# Fitting a minibinder to the acidic loops of an SRCR domain

The site on this vertebrate scavenger receptor cysteine-rich (SRCR) domain posed a mixed chemical problem. Its loops placed carboxylates beside nonpolar side chains and exposed backbone, so a partner had to cover the nonpolar patches while compensating polar groups for the water they lost.

Target sequence: PLRLVNSTSRCSGRVEVFYNGLWGTVCDDIWGPNNALVVCRQLGCGEVLGAPNQAHFGHGSGPIWLDEVQCSGNESSITECAHEGFGSHDCYHGEDAGVVCECAHGGLGSH

Starting binder, 87 residues: GKEISYEEFLRIVRERARLKGIKLKFSEKELREVWEIYRKILKEYPKAMLKVKKNKILIQWIDKDGNQAIVKFPVGGKPSLIILKVQ

Predicted starting complex, target first:
């Protein structure tokens, strides 16, 4: 599972992934538009408006699950993109990745 | 555009390494090479990000075509440029 937290919109926020029983964050190393595209589509949100970094949506507090995520843009889930392995990183929560998606116009999303 | 001296660049790199608990392994020559390229990129792309990692430094930005551009500087190796095309 995937969620966006610490924002006023369900289609923006800090990206968190549920793995091994815990919600964890994604490091912003190599974080960019194709990664955000996969996240926005996976959550049923609209077009990518941003892929903010440097913990724009605040520091997480759990594990950092993903680092150097490299999506082609056609993946169905962010966890299917290339990455360093779950829990493998050299990051801190000041580097937690976020997304900003258009809301309510990207397909199957819910309110 | 943005201007960054070598001394300011070093301060940033060292602070980023400190925050992450990383021992900085780059030589002075390597750091000057990173700095030269970084300041050129910043002139055109002020939002370019500098990422200090355990065994490499990255400079990443969004180019004029909207693609993600990354220069990788490995410790002891040659820099490389990667362009990730936006779908």
């Amino acid at each position: 599972p995937l969620r966006l937290v610490n924002s006023t919109s369900r289609c923006s926020g800090r990206v968190e992934v549920f793995y091994n029983g815990l919600w964890g964050t994604v490091c912003d190393d190599i974080w960019g538009p194709n990664n955000a595209l996969v996240v926005c589509r996976q959550l049923g949100c609209g077009e990518v408006l941003g892929a903010p970094n440097q913990a724009h949506f605040g520091h997480g507090s759990g594990p950092i699950w993903l680092d150097e995520v490299q999506c082609s843009g056609n993946e169905s889930s962010i966890t299917e993109c290339a990455h360093e392995g779950f829990g493998s990183h050299d990051c801190y929560h000041g580097e937690d990745a976020g997304v900003v998606c258009e809301c309510a116009h990207g397909g199957l999303g819910s309110h | 555009g943005k201007e960054i001296s070598y001394e300011e660049f070093l301060r940033i790199v060292r602070e980023r390494a400190r925050l992450k608990g990383i021992k900085l392994k780059f030589s002075e020559k390597e750091l000057r090479e990173v700095w030269e390229i970084y300041r050129k990129i910043l002139k055109e792309y002020p939002k370019a990000m500098l990422k200090v990692k355990k065994n490499k430094i990255l400079i990443q930005w969004i180019d004029k075509d909207g693609n993600q551009a990354i220069v990788k500087f490995p410790v002891g190796g040659k820099p490389s440029l990667i362009i990730l095309k936006v779908q």

All structures and binding outcomes here were computed, not measured. In each round, a script made one or two swaps in the incumbent, the best design up to that point.

## The acidic cluster and its surroundings

Round 1 tested K20L, and predicted engagement of the target waned. Lys20, in the binder's first helix, had formed a salt bridge with target Glu95, hydrogen-bonded to the backbone of Asp90 and rested against Tyr92. Leucine kept only the Tyr92 contact, suggesting that the charged tip mattered.

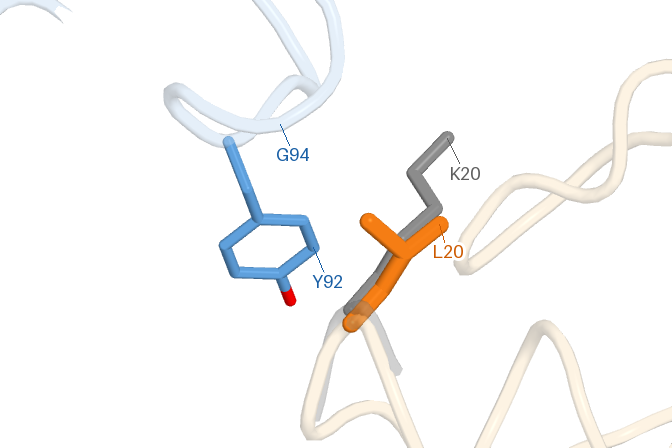
K20L near target Tyr92 and Gly94, with the old binder laid onto the new pose; in close-ups the old side chain is gray, the new one orange and target residues blue. These views use one predicted model apiece and draw its polar contacts as dashes; the text follows the consensus of the predictions, so the two can differ.

In round 2, K53V probably impaired binding severely. Binder Lys53, on the first strand, had formed salt bridges with target Asp29, Asp67, Glu68 and Asp90. Short, uncharged valine only grazed this cluster, presumably leaving its crowded negative charge uncompensated.

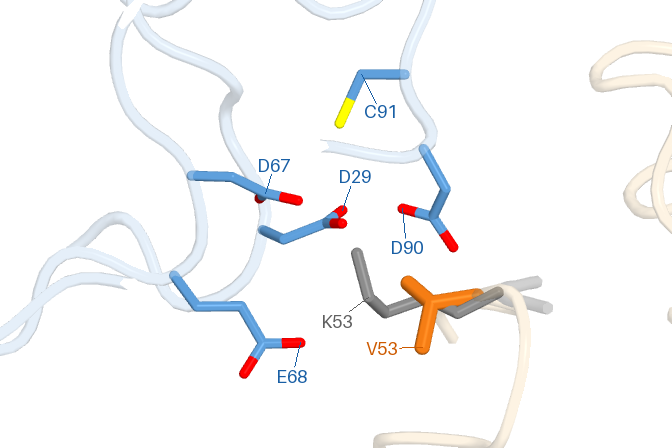
K53V beside target Asp29, Asp67, Glu68 and Asp90.

With K51Y and Q68S in place in round 3, the target was predicted to be engaged less well than by the incumbent. On the binder's first strand, Tyr51 lay against target Asp29 and Ile30 but gave up lysine's salt bridges to Asp28, Asp29 and Glu95. On the third, Ser68 lost glutamine's hydrogen bonds to the backbone of target Ile30 and Trp31. Either loss could have been responsible.

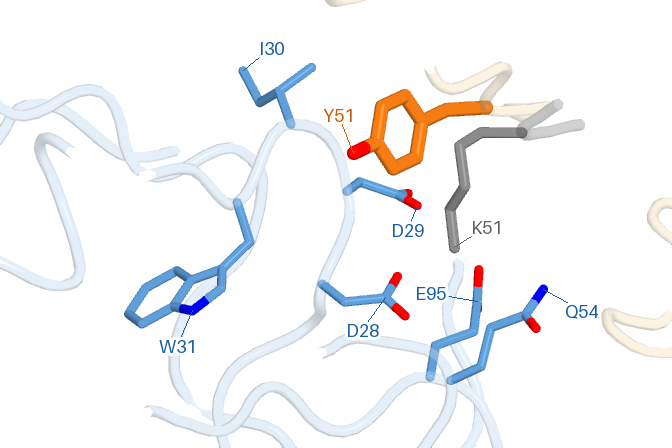
K51Y among target Asp28, Asp29, Ile30 and Glu95.

With L19Y and L58K applied in round 4, binding was presumably much reduced. Binder Leu19, in the first helix, had brushed target Tyr92, while Leu58, on the second strand, had rested against target Ile30. The variant could not be placed reliably on the target, so its contacts offered no explanation. The starting design remained the incumbent.

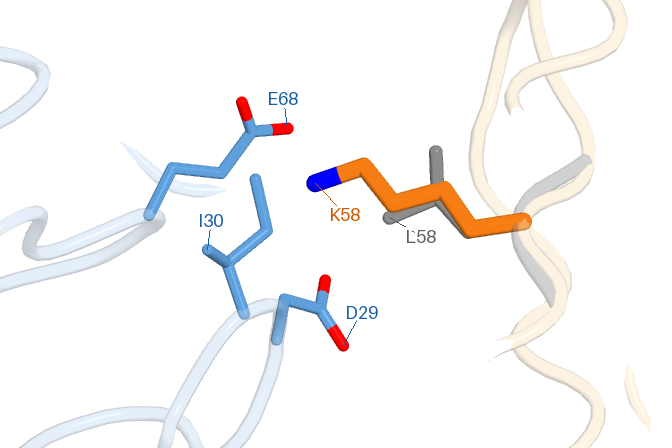
L58K near target Asp29, Ile30 and Glu68, with the variant laid onto the earlier design's pose.

## The fourth strand and the first helix

Carrying I82Q in round 5, the binder formed a stronger predicted interaction than the incumbent did. Ile82, on its fourth strand, had made no lasting contact, whereas glutamine hydrogen-bonded to target Gln70. An amide can both donate and accept hydrogen bonds, which plausibly suited this polar neighbor. Binder Gln87 also gained contact with target Leu37, and the swap was carried forward.

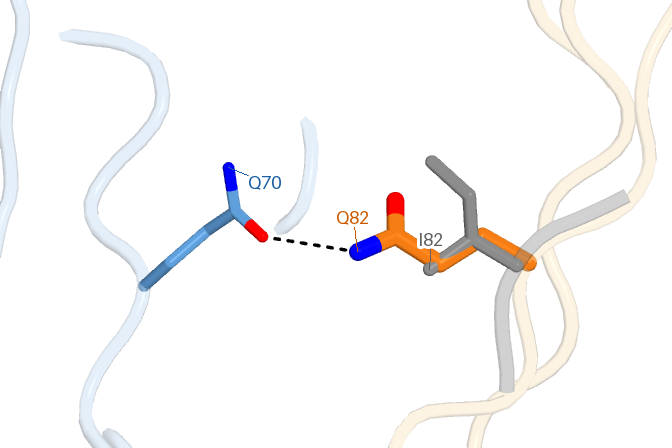
I82Q beside target Gln70.

What R16D and L84I produced in round 6 was tighter predicted binding. In the binder's first helix, Arg16 had only skimmed target Gln54, and Asp16 now sat near the like charge of Glu95. On the fourth strand, Ile84 added faint contacts with target Asn34 and Cys71 to those leucine had made with Ile30 and Gln70. Binder Ile22 also met target Asp90. These changes did not clearly explain the gain, and neither swap could be credited alone. Both entered the incumbent.

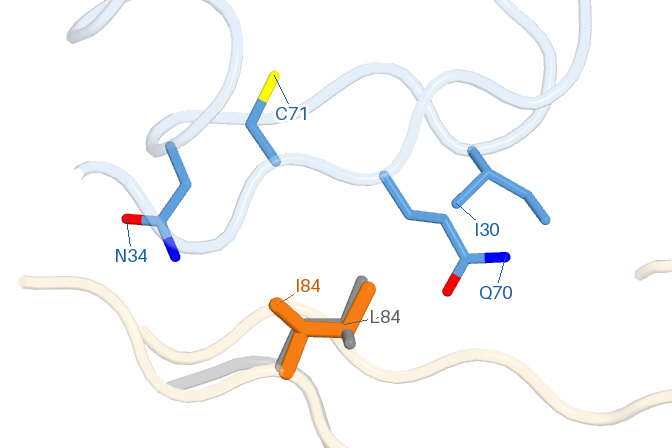
L84I near target Ile30, Asn34, Gln70 and Cys71.

## Around target Ile30 and the neighboring helix

Round 7 combined K56M and L58H on the binder's second strand, and modelled engagement weakened. Met56 lost lysine's salt bridge to target Glu68. His58 preserved leucine's contact with target Ile30 and added a hydrogen bond to Asp29, while binder Lys51 lost its salt bridge to that aspartate. The new bond apparently did not repay the losses, although the swaps' effects could not be separated.

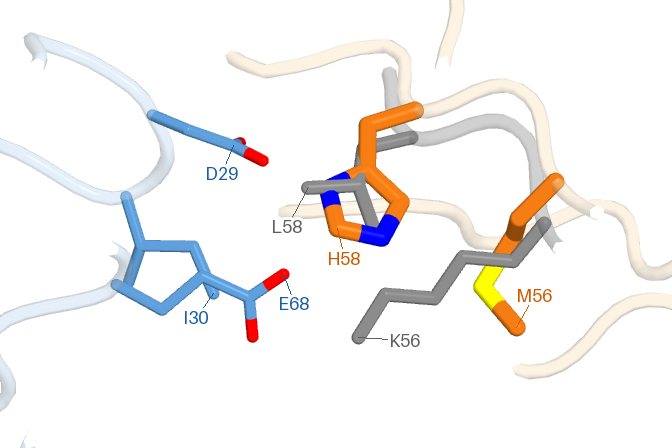
L58H and K56M near target Asp29, Ile30 and Glu68.

In round 8, Q68D probably impaired binding. The incumbent's Gln68 donated a hydrogen bond to the backbone of target Ile30. Aspartate, shorter and lacking a donor, touched Pro33 instead. Losing the bond was a plausible cause, perhaps compounded by bringing negative charge to an acidic surface.

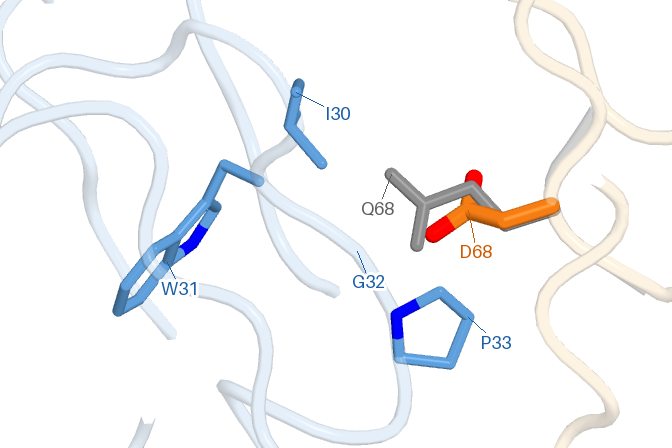
Q68D beside target Ile30, Trp31, Gly32 and Pro33.

With K85P in place in round 9, the target was engaged about as well as by the incumbent, according to the prediction. This residue in the binder's terminal loop hydrogen-bonded to target Asn34 through its backbone, and proline preserved the bond. The lysine side chain thus seemed dispensable, but the swap brought no clear gain and was not kept.

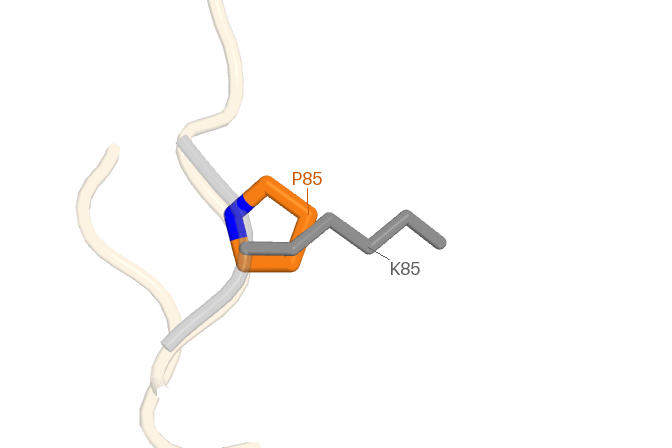
K85P, with no target residue close enough to be drawn.

With L58Q applied in round 10, binding was presumably reduced. Binder Leu58 had nestled against target Ile30, whereas glutamine made only glancing contact with Asp29, Ile30 and Glu68. A nonpolar partner seemed to suit Ile30 better. The lysine and histidine results were consistent with this, although each had involved another swap.

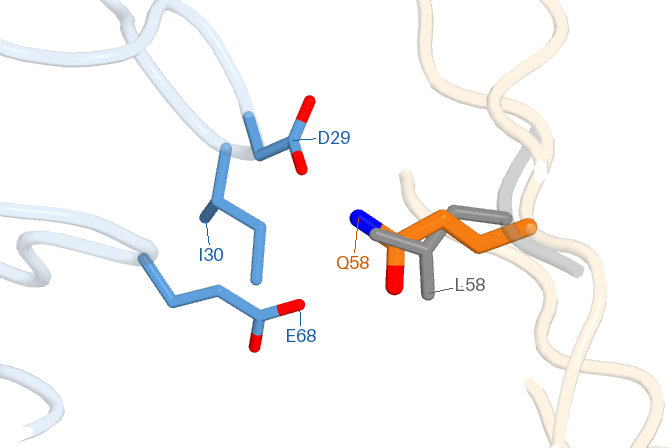
L58Q near target Asp29, Ile30 and Glu68.

Carrying Q68Y in round 11, the binder formed a weaker predicted interaction than the incumbent did. Tyrosine spread across the target from Ile30 to Pro33 and hydrogen-bonded to the backbone of Trp31. Like serine and aspartate, however, it lacked glutamine's bond to Ile30, which may have been worth more than the broader coverage.

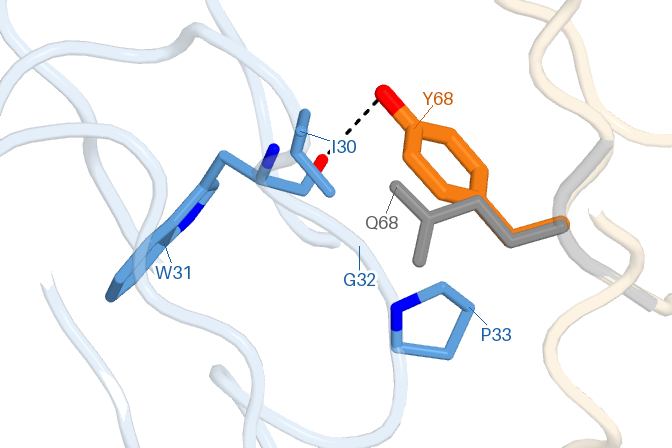
Q68Y against target Ile30, Trp31, Gly32 and Pro33.

## The carboxylates, Tyr92 and the adjoining backbone

What K53R produced in round 12 was much weaker predicted binding. Arginine retained the binder's positive charge and its salt bridges to target Asp29, Asp67 and Asp90, but lost Glu68. Charge alone was apparently insufficient: lysine's compact ammonium group may have fitted the cluster better than a broad, flat guanidinium.

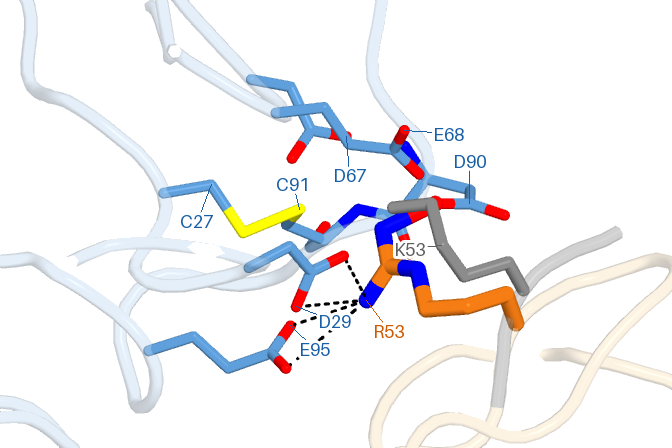
K53R among target Asp29, Asp67, Glu68 and Asp90.

Round 13 introduced L19P, and predicted engagement intensified. Both leucine and proline lay against target Tyr92, and binder Lys53 regained close contact with target Asp29. Proline often disrupts helices and might have reshaped this part of the binder's first helix, but the contacts left the gain largely unexplained. The variant became the incumbent.

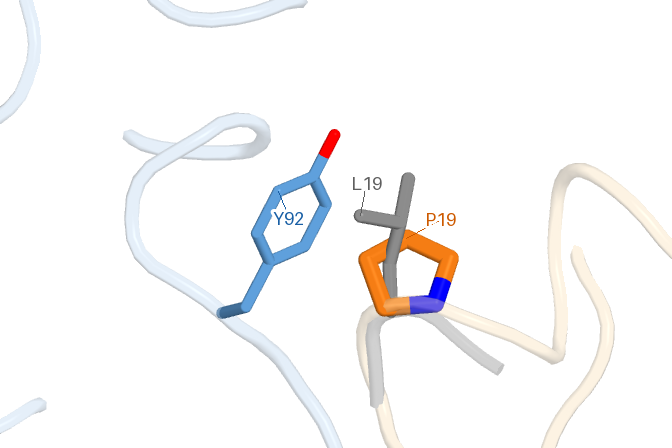
L19P beside target Tyr92.

In round 14, Q60R and V86P together probably impaired binding severely. On the binder's second strand, Gln60 had hydrogen-bonded to the backbone of target Ile30, while arginine bonded to that of Trp31. In the terminal loop, Pro86 lost valine's contact with target Pro33 and only brushed Asn34. Binder Leu58 also came away from Ile30. Either swap might have disturbed the fit along this stretch.

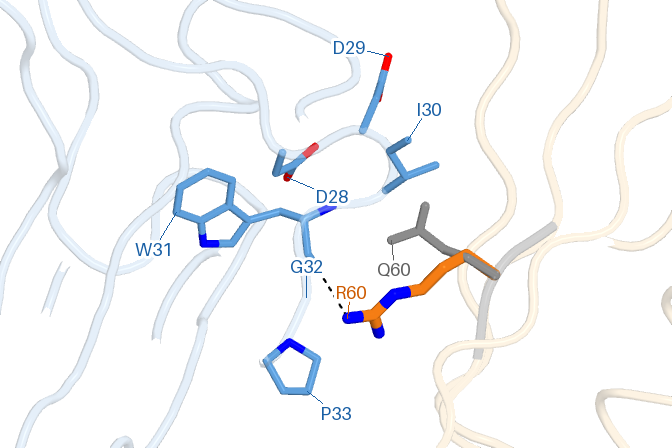
Q60R near target Asp28, Asp29, Ile30 and Trp31.

With K53E in place in round 15, the target was predicted to be engaged far less well than by the incumbent. Glutamate put a binder carboxylate beside target Asp29, Glu68 and Asp90, presumably replacing lysine's salt bridges with repulsion.

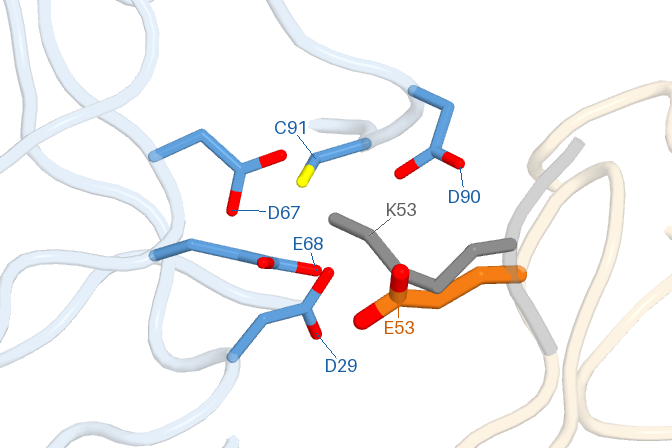
K53E facing target Asp29, Asp67, Glu68 and Asp90.

With K53R and I62E applied in round 16, binding was presumably much reduced. Binder Arg53 formed salt bridges with target Asp29, Asp90 and Glu95 but missed Asp67 and Glu68, and neighboring Lys51 lost its bridges to Asp29 and Glu95. On the second strand, Glu62 gave up isoleucine's contact with target Pro33. Because K53R alone had already caused a large predicted loss, the cost of I62E remained uncertain.

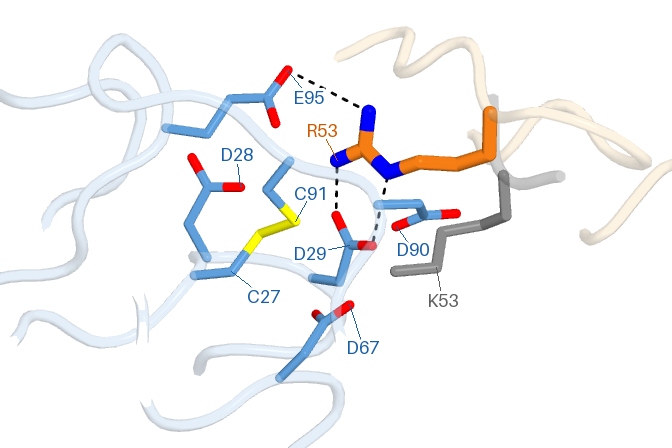
K53R among target Asp29, Asp67, Asp90 and Glu95.

## What the site favored

The best design overall came from round 13 and carried R16D, L19P, I82Q and L84I. It had a confidently modelled interface and was predicted to bind far better than the starting design.

Final sequence: GKEISYEEFLRIVREDARPKGIKLKFSEKELREVWEIYRKILKEYPKAMLKVKKNKILIQWIDKDGNQAIVKFPVGGKPSLQIIKVQ

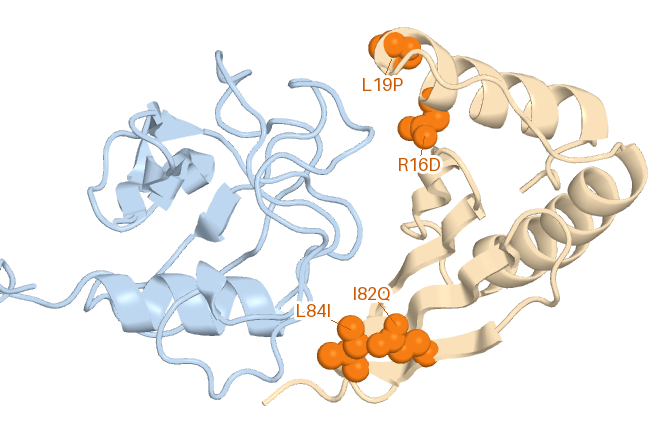
The final complex, with the target pale blue, the binder pale orange and side chains that differ from the start as orange spheres.

The predictions favored lysine at binder position 53 above all, facing target Asp29, Asp67, Glu68 and Asp90. Valine, glutamate and even arginine were poor substitutes. They also favored Lys20 near target Glu95, while support for Lys51 and Lys56 came only from paired swaps.

Around target Ile30, they favored nonpolar Leu58 on the binder and the hydrogen-bonding amide of Gln68, and less certainly that of Gln60. Binder Ile62 and Val86 covered target Pro33, though neither was tested alone. At the edges, the predictions favored binder Gln82 opposite target Gln70, Pro19 against target Tyr92, and Asp16 with Ile84 as a pair; position 85 tolerated proline. They argued against removing positive charge from the acidic cluster, making position 58 polar, or trading the hydrogen bond from Gln68 for extra bulk.